# Antibody mutations against bacterial dTMP kinase

Target, bacterial dTMP kinase: MSSKLCPKIILEGTRLTLKTEIAFALNEHPRIVGPRRYQYHSPVISAEWCAFTNYPWGRGLINFEPQEEELAMETYRTWARLFELLKYYSWIIDRFHISTVAYQLQAHGRRYDFRWLEERLMPLGFHVVFCTRKPESFARAREERIKVSGKPSQYDNVDVFVNEQELVRSLVGGSLLPHMELDISDSNVPKAVERIADWLESVGGLYAQY

Starting antibody Fv, heavy chain (HC) and light chain (LC), each numbered sequentially: VH: QVQLQESGPGLVAPSQSLSITCTVSGFSLTRYDVNWVRQPPGKGLEWLGMILTSGNTYYNSALKSRLSISKDNSKSQVFLKMNSLHTDDTARYYCAREDNSAMDYWGQGTTLTVSS VL: DIVLTQSPASLSASVGETVTITCRASGNVKNFLAWYQQKQGKSPQLLVYYASSLADGVPSRFSGSGSGTQYSLKINSLQPDDFGSYYCQHSYEAPFTFGGGTKLEIK

Structure prediction before any mutation:
């Protein structure tokens, strides 16, 4: 009997790197979820910004305030336990602990160590895809996002994204999890998904290894 | 090889402003945070502040109203400015690179004397 | 702000002895605690980061330990080159304060 298709993918990166679009495309792609389109064996985890408050655009696992730290850490422990219990389940995570480290240092000057989490995730086959853009590509991405955004001014200074990308690159480089850098400067989501699938196949990340 | 070198005015009168430049080589300011630390003569180390790769800054709570840290990534320079100097600001001033949440490379430091 | 209290403030010891310097934090620093050595007239040098990890090139006779609010630096088999001042620093939440220092004198 062949092993079960059960990739476990964490997408990291700044705004304007199409992580959400890639997450949805992965969740429909036969190399990731098998031949049954729209029959999803796991949810995309993507709502961390609002899980801790009863209003839109609130706080969650990445942007918690200092008084919510215990809630955030218990949530991470609970996710890790759920992943261990459901080890043959596929997961697509739109930002996770690496984004939390970057955000909390920048917003609150506070550091978090997630080595304990990565030690639990690594034997389960979690893989990190770090979505990036060349610096000059951020301006083009901003223009495309502005066409559909209700708040175009939030993208006025693209240097913020370039600098944040370097912080995230450093954090990804220090990760225990297998990782790849995915340049999405051409905004080609279908090609990006094929490259992720190719990489996962090459490193044994598509199937259970237990 | 990683190097940091501070340069400053040496002697400044009270109530004036200080500007110290940290010039770095062997690493990029887009990849590493930089801290500022001072040491009064015969005394211990005092953390002044830091600038993240993103440009965000954090400061010593007691000095926050007088401090400003900025950088120019293209020139590989980090700047410390301090206003309203008084004699208690006499110290050796260091810049240091951060890695693994600690300062792994330090400059030689530059001495500032605040005297009338 | 988190305050770090080092003890002792000064210490005399002989070559070959083992010494321990302590650092107590006023709040939990979650192992974001570093130790620095400063020899007379020199810049500080990193010894230990993240409570117990030795920096590159630091002799194994140095070791860091602790958690929460209590941390220690141990120096086994003191050498003449070990005299100087020692500082702890936390890097958990800004401001990233230093301890008051420990002056180690070799007899």
């Amino acid at each position: 009997m062949s092993s079960k298709l059960c990739p476990k993918i964490i997408l990291e990166g700044t705004r304007l790197t199409l992580k959400t679009e890639i997450a949805f495309a992965l969740n429909e792609h036969p190399r990731i979820v098998g031949p049954r389109r729209y029959q999803y064996h796991s949810p995309v985890i993507s709502a961390e910004w609002c899980a801790f408050t009863n209003y839109p655009w609130g706080r969650g696992l990445i942007n918690f305030e200092p008084q919510e730290e215990e809630l955030a850490m218990e949530t991470y422990r609970t996710w890790a336990r759920l992943f261990e219990l459901l080890k043959y389940y596929s997961w697509i995570i739109d930002r996770f602990h690496i984004s939390t480290v970057a955000y909390q240092l920048q917003a609150h000057g506070r550091r978090y160590d997630f080595r304990w989490l990565e030690e639990r995730l690594m034997p389960l086959g979690f893989h990190v895809v770090f979505c990036t853009r060349k610096p000059e590509s951020f301006a083009r991405a901003r223009e495309e996002r502005i066409k559909v955004s209700g708040k175009p001014s939030q993208y006025d200074n693209v240097d913020v994204f370039v600098n944040e990308q370097e912080l995230v690159r450093s954090l990804v480089g220090g990760s225990l999890l297998p990782h790849m850098e995915l340049d999405i400067s051409d905004s080609n989501v279908p090609k990006a998904v094929e490259r992720i699938a190719d990489w996962l196949e090459s490193v044994g990340g598509l199937y259970a290894q237990y | 090889q990683v190097q940091l070198q501070e340069s400053g005015p040496g002697l400044v009168a009270p109530s004036q402003s200080l500007s110290i430049t940290c010039t770095v080589s062997g690493f990029s300011l887009t990849r590493y945070d930089v801290n500022w630390v001072r040491q009064p003569p015969g005394k211990g180390l005092e953390w002044l502040g830091m600038i993240l790769t993103s440009g965000n800054t954090y400061y010593n709570s007691a000095l926050k109203s007088r401090l400003s840290i900025s950088k120019d990534n293209s020139k590989s320079q980090v700047f410390l400015k301090m206003n309203s100097l008084h004699t208690d600001d006499t110290a050796r001033y260091y810049c240091a690179r951060e890695d693994n949440s600690a300062m792994d490379y330090w400059g030689q430091g530059t001495t500032l004397t605040v005297s009338s | 702000d988190i305050v770090l209290t080092q003890s002792p403030a000064s210490l005399s010891a002989s070559v070959g002895e083992t010494v321990t310097i302590t650092c107590r934090a006023s709040g939990n620093v979650k192992n974001f605690l570093a130790w620095y050595q400063q020899k007379q007239g020199k810049s500080p040098q990193l010894l230990v980061y993240y409570a117990s990890s030795l920096a590159d090139g630091v002799p194994s006779r140095f070791s860091g330990s602790g958690s929460g609010t209590q941390y220690s630096l141990k120096i086994n088999s003191l050498q003449p080159d070990d005299f100087g001042s020692y500082y702890c620093q936390h890097s958990y939440e800004a401001p990233f304060t230093f301890g008051g220092g420990t002056k180690l004198e070799i007899k």

All structures and binding effects described here are computed predictions, not measurements.

## HC S101R, LC F32W and LC E93I

This mutant combines S to R at HC position 101, F to W at LC position 32 and E to I at LC position 93. HC S101 hydrogen-bonds to target R111, LC F32 lies against target R111, Y112 and D113, and LC E93 forms a salt bridge with target R110.

Predicted affinity falls sharply, and no reliable bound structure emerges. Adding positive charge and removing negative charge beside two arginines may be costly, but no single mutation can be blamed.

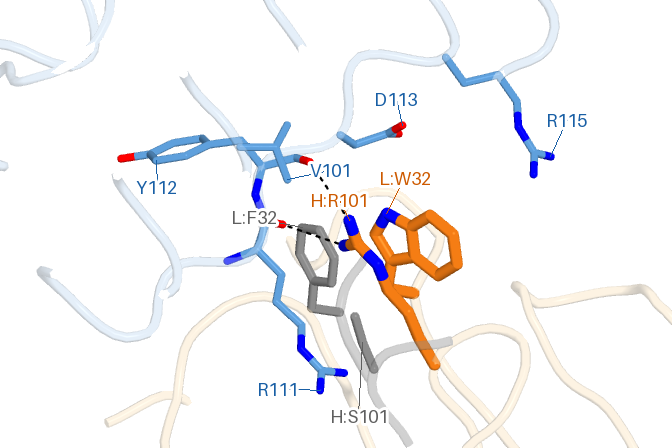
LC F32W and HC S101R near target R111, Y112 and D113, with old side chains gray, new ones orange and target residues blue. Only one of the repeated predictions is pictured each time, with dashes for its possible hydrogen bonds; the description keeps to bonds found in a majority of the models.

## LC E93V

The mutation E to V at LC position 93 replaces the acid that packs and pairs with target R110. The mutant scores below the incumbent, still the starting design. Its placement is uncertain, though valine's inability to form the salt bridge is a plausible cause in this background.

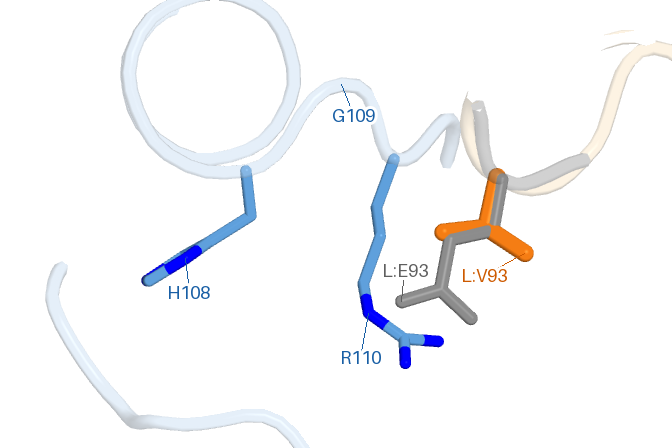
LC E93V beside target H108, G109 and R110.

## LC E93H

The same partner of target R110 changes from E to H at LC position 93. Predicted affinity drops steeply, again without a dependable model of the complex. Histidine is mostly neutral, and its ring may fit poorly beside the arginine.

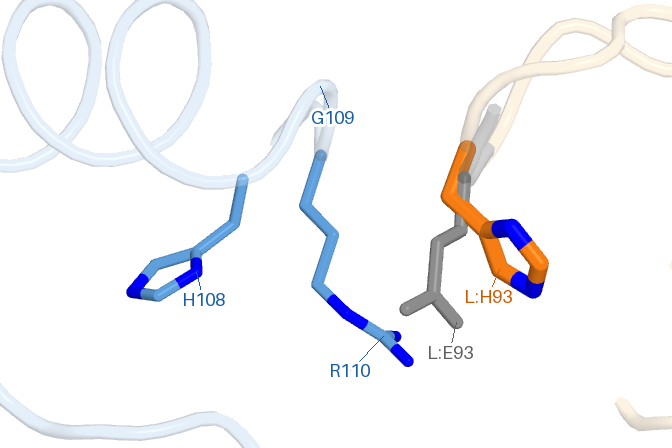
LC E93H with target H108, G109 and R110.

## HC E98W

A salt bridge to target R111 is the contact in question for E to W at HC position 98. This mutant scores far below the incumbent and cannot be positioned with confidence. Tryptophan probably both deprives R111 of its countercharge and crowds it.

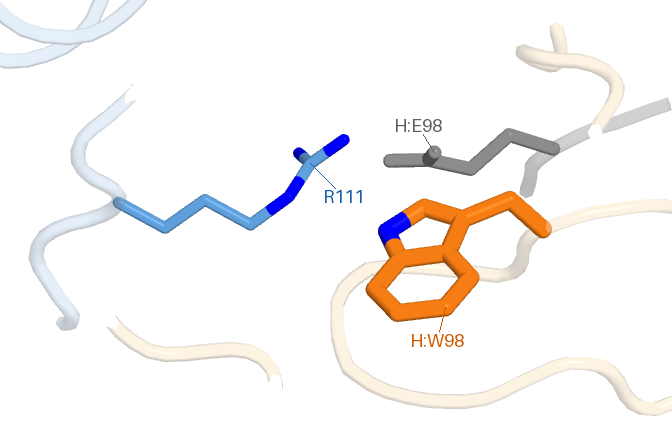
HC E98W next to target R111.

## HC Y58F

The mutation Y to F at HC position 58 removes a hydroxyl. The tyrosine hydrogen-bonds to the backbone of target L105, Q106 and G109 and rests on H108 and G109.

Predicted affinity rises greatly, and the mutant becomes the incumbent. Phenylalanine packs against target Q106, H108 and G109 without those hydrogen bonds. The contacts alone do not explain the gain; perhaps the hydroxyl costs more to strip of water than its bonds repay.

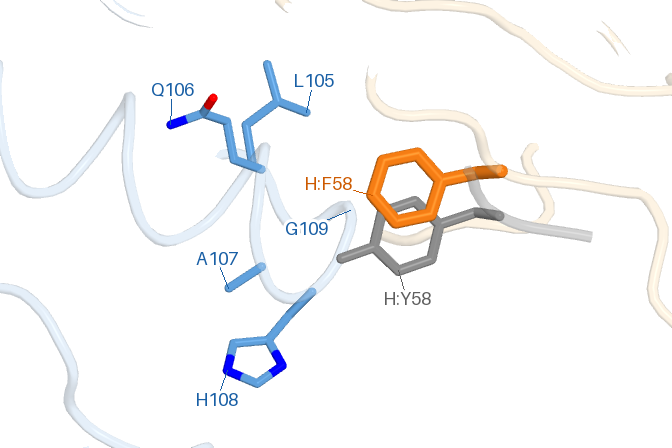
HC Y58F against the target segment from L105 to G109.

## HC F58I

Next, F to I at HC position 58 exchanges the ring lying on target Q106, H108 and G109 for a branched chain. The mutant scores below the incumbent.

Isoleucine touches only target L105 and G109. HC N56 also loses its bond to the target Q106 backbone, and LC E93 its packing on target R110. A flat ring seems to suit this surface better than hydrophobicity alone.

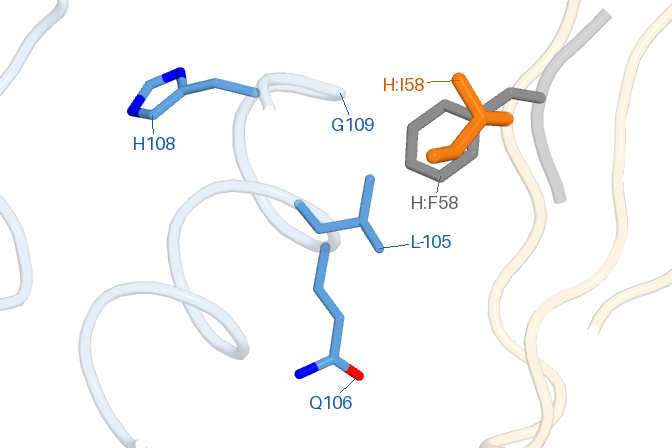
HC F58I with target L105, Q106, H108 and G109.

## HC L52M

The leucine replaced in L to M at HC position 52 sits against target L105 and Q106. Predicted affinity falls. Methionine reaches the same residues, so the contacts offer no explanation, although a more flexible chain may pay more to be held still.

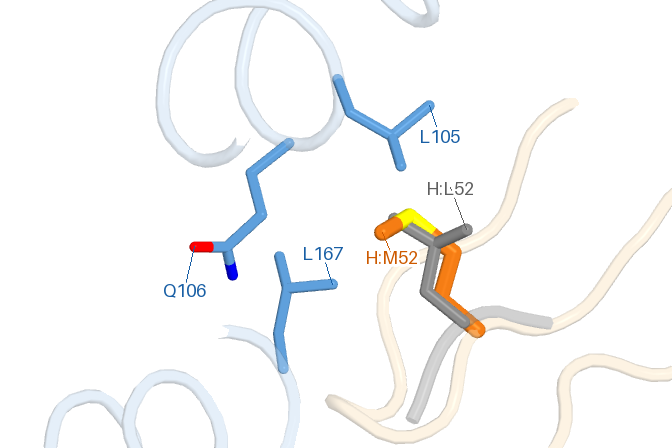
HC L52M near target L105, Q106 and L167.

## HC E98D

With E to D at HC position 98, the acid paired with target R111 becomes one carbon shorter. The mutant scores above the incumbent and replaces it. The salt bridge persists, possibly with better spacing or less loss of side-chain freedom. Alongside the tryptophan result, this suggests a preference for a compact acid.

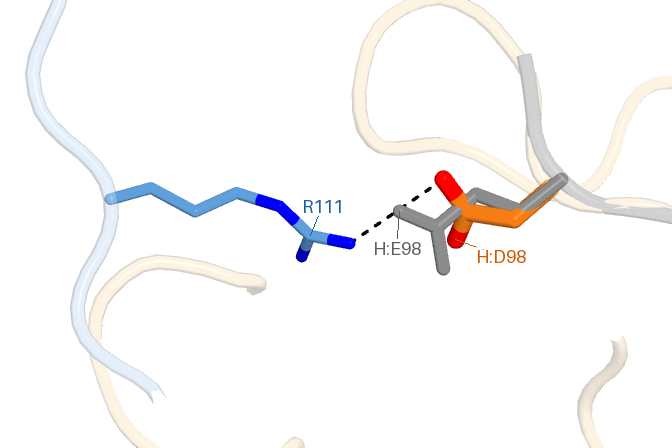
HC E98D facing target R111.

## LC F32Q

The mutation F to Q at LC position 32 replaces the ring spanning target R111, Y112 and D113. Predicted affinity falls.

Glutamine only grazes these residues. HC S101 also loses its hold on target R111, and HC S54 its backbone bond to target N163. The broad aromatic face probably helps seat the target loop.

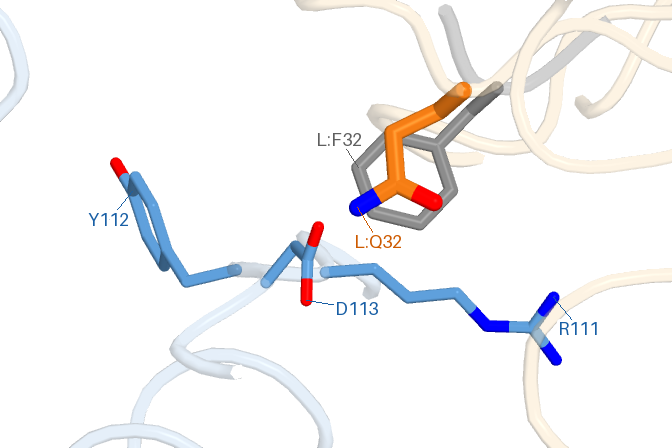
LC F32Q beside target R111, Y112 and D113.

## HC D33H, HC S101Y and LC E93V

This mutant joins D to H at HC position 33, S to Y at HC position 101 and E to V at LC position 93. HC D33 lies at the fringe of target R111, HC S101 hydrogen-bonds to that arginine, and LC E93 pairs with target R110.

Predicted affinity rises, and all three mutations are carried forward. HC H33 brushes target L105, R111 and L167, HC Y101 packs and hydrogen-bonds with target D113, and LC V93 packs against target R110. New hydrogen bonds link the HC N100 backbone to target R111 and LC Y92 to target R110, while HC L52 leaves target Q106 and HC S54 loses its backbone bond to target N163.

The added contacts may outweigh the lost salt bridge, but the credit cannot be divided. LC V93 scored lower alone in the starting design, so it may be merely tolerated here.

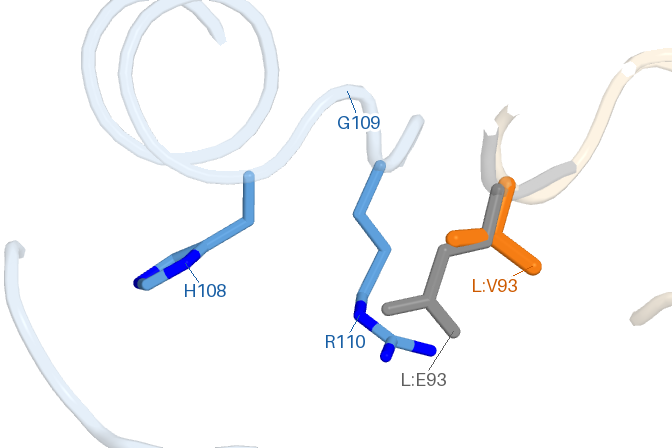
LC E93V near target H108, G109 and R110.

## HC G55R

The mutation G to R at HC position 55 adds a side chain where glycine makes no lasting target contact. The mutant scores above the incumbent and takes its place.

Arginine only skims target N163, but HC L52 regains target Q106, HC S54 packs against target L167, and HC N56 hydrogen-bonds to Q106. The benefit may be indirect, through a better-seated binder loop.

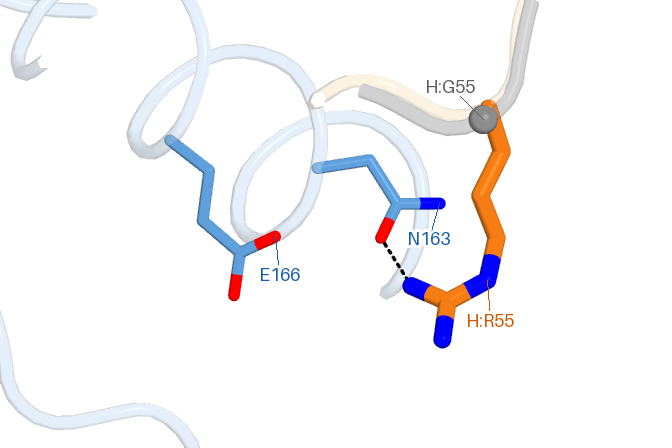
HC G55R near target N163 and E166.

## LC Y50L

In Y to L at LC position 50, the outgoing ring rests on target D113. Predicted affinity is essentially unchanged, and the incumbent stays. Leucine packs against target R115 instead, while HC Y101 loses its contacts with D113. The changes may offset each other.

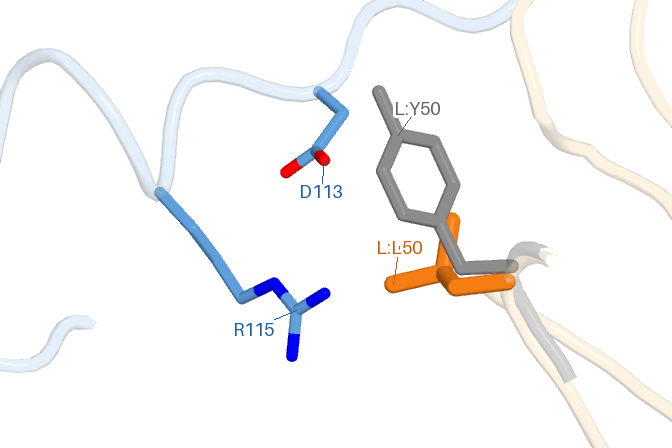
LC Y50L with target D113 and R115.

## LC F32W

Now made alone, F to W at LC position 32 enlarges the ring covering target R111, Y112 and D113. The mutant scores level with the incumbent and is not kept. Tryptophan preserves the packing and adds a hydrogen bond to the target R111 backbone. Since glutamine scored lower, aromatic coverage appears to matter more than polar bonding.

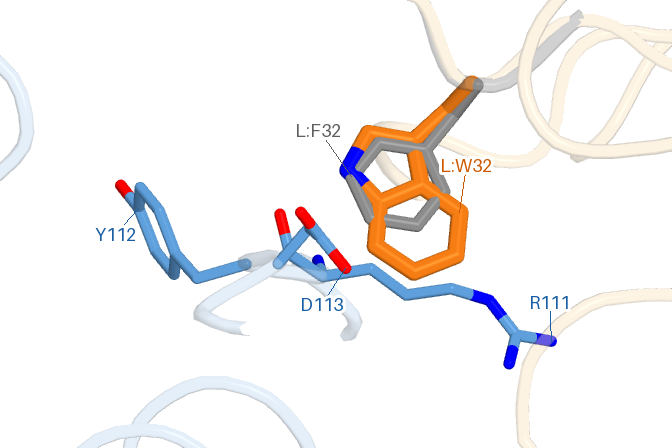
LC F32W against target R111, Y112 and D113.

## HC S54K

The mutation S to K at HC position 54 lengthens a small residue tucked against target N163 and L167. Predicted affinity falls sharply.

Lysine forms a salt bridge with target E164, hydrogen-bonds to Q106 and packs against V160 and N163. HC R31 gains a salt bridge to target E166 but loses its backbone bond to target S170. HC T53 loses its bond to the target L167 backbone, and the bond from HC N56 shifts to the target Q106 backbone. The long chain probably displaces the binder along the helix, costing more than the new charge pairs return.

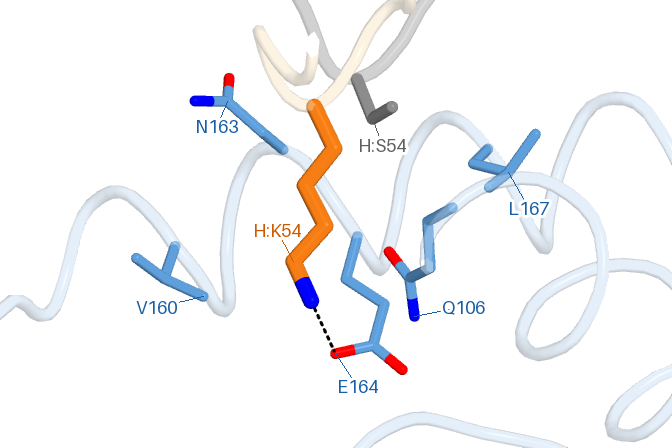
HC S54K among target Q106, V160, N163, E164 and L167.

## LC F96L

A ring packed against target R111 is replaced in F to L at LC position 96. The mutant scores about the same as the incumbent, which is retained. Leucine hardly reaches R111, and HC L52 loses contact with target Q106, so neither contact seems decisive.

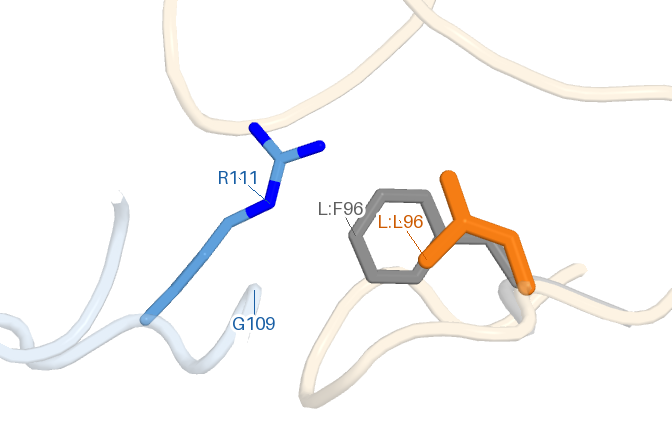
LC F96L near target G109 and R111.

## LC S53P

The serine in S to P at LC position 53 makes only glancing contact with target R115. Predicted affinity holds steady, and the mutation is not adopted. Proline has no persistent target contact, consistent with a peripheral position.

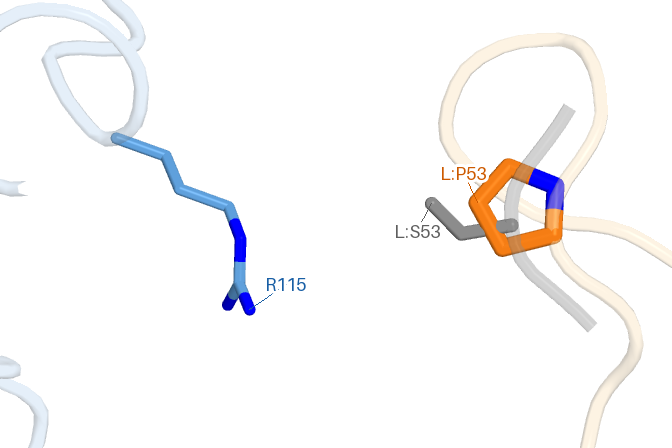
LC S53P near target R115.

## HC T30S

The mutation T to S at HC position 30 trims a methyl group from a residue touching target E166. The mutant scores on a par with the incumbent, which stands. Serine keeps the contact, suggesting that the methyl adds little.

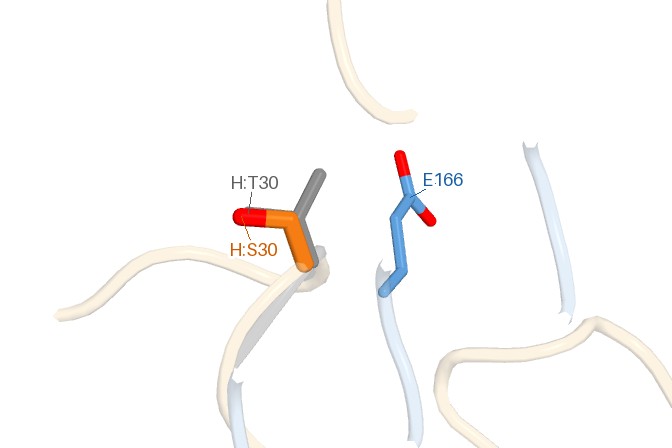
HC T30S beside target E166.

## The final design and the target's preferences

The best design overall is: VH: QVQLQESGPGLVAPSQSLSITCTVSGFSLTRYHVNWVRQPPGKGLEWLGMILTSRNTFYNSALKSRLSISKDNSKSQVFLKMNSLHTDDTARYYCARDDNYAMDYWGQGTTLTVSS VL: DIVLTQSPASLSASVGETVTITCRASGNVKNFLAWYQQKQGKSPQLLVYYASSLADGVPSRFSGSGSGTQYSLKINSLQPDDFGSYYCQHSYVAPFTFGGGTKLEIK

It carries HC D33H, G55R, Y58F, E98D and S101Y, together with LC E93V. Its predicted affinity is far above that of the starting design, and its interface is modelled with confidence.

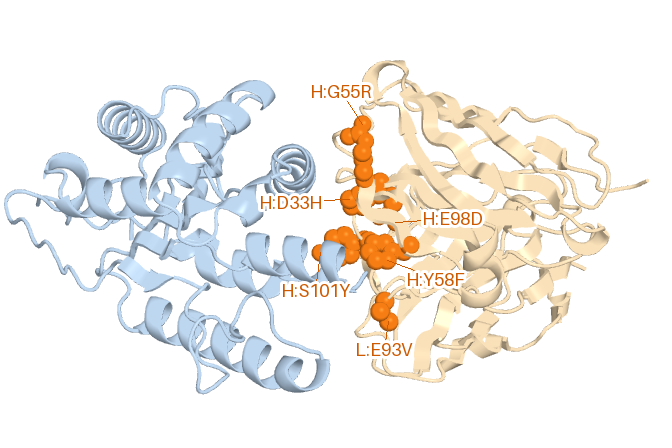
The final complex, with the target pale blue, the binder pale orange and side chains differing from the start as orange spheres.

The predictions favor a binder that surrounds the target loop from G109 to D113. Target R111 is central, and suits a short acid at HC 98, an aromatic ring at LC 32 and backbone hydrogen bonds from HC N100, LC S91 and LC Y92. Target H108 and G109 prefer phenylalanine at HC 58 to tyrosine or isoleucine. Tyrosine at HC 101, reaching target D113, is supported only in combination with HC H33 and LC V93.

Against the target helices, the predictions favor leucine at HC 52 for L105 and Q106, a small residue at HC 54 for N163 and L167, and arginine over glycine at HC 55. HC 30 and LC 50, 53 and 96 tolerate the substitutions tried.

They argue against tryptophan at HC 98, lysine at HC 54, methionine at HC 52, glutamine at LC 32, and removing the acid at LC 93 without other changes. On this surface, fit appears to count for more than the number of polar contacts.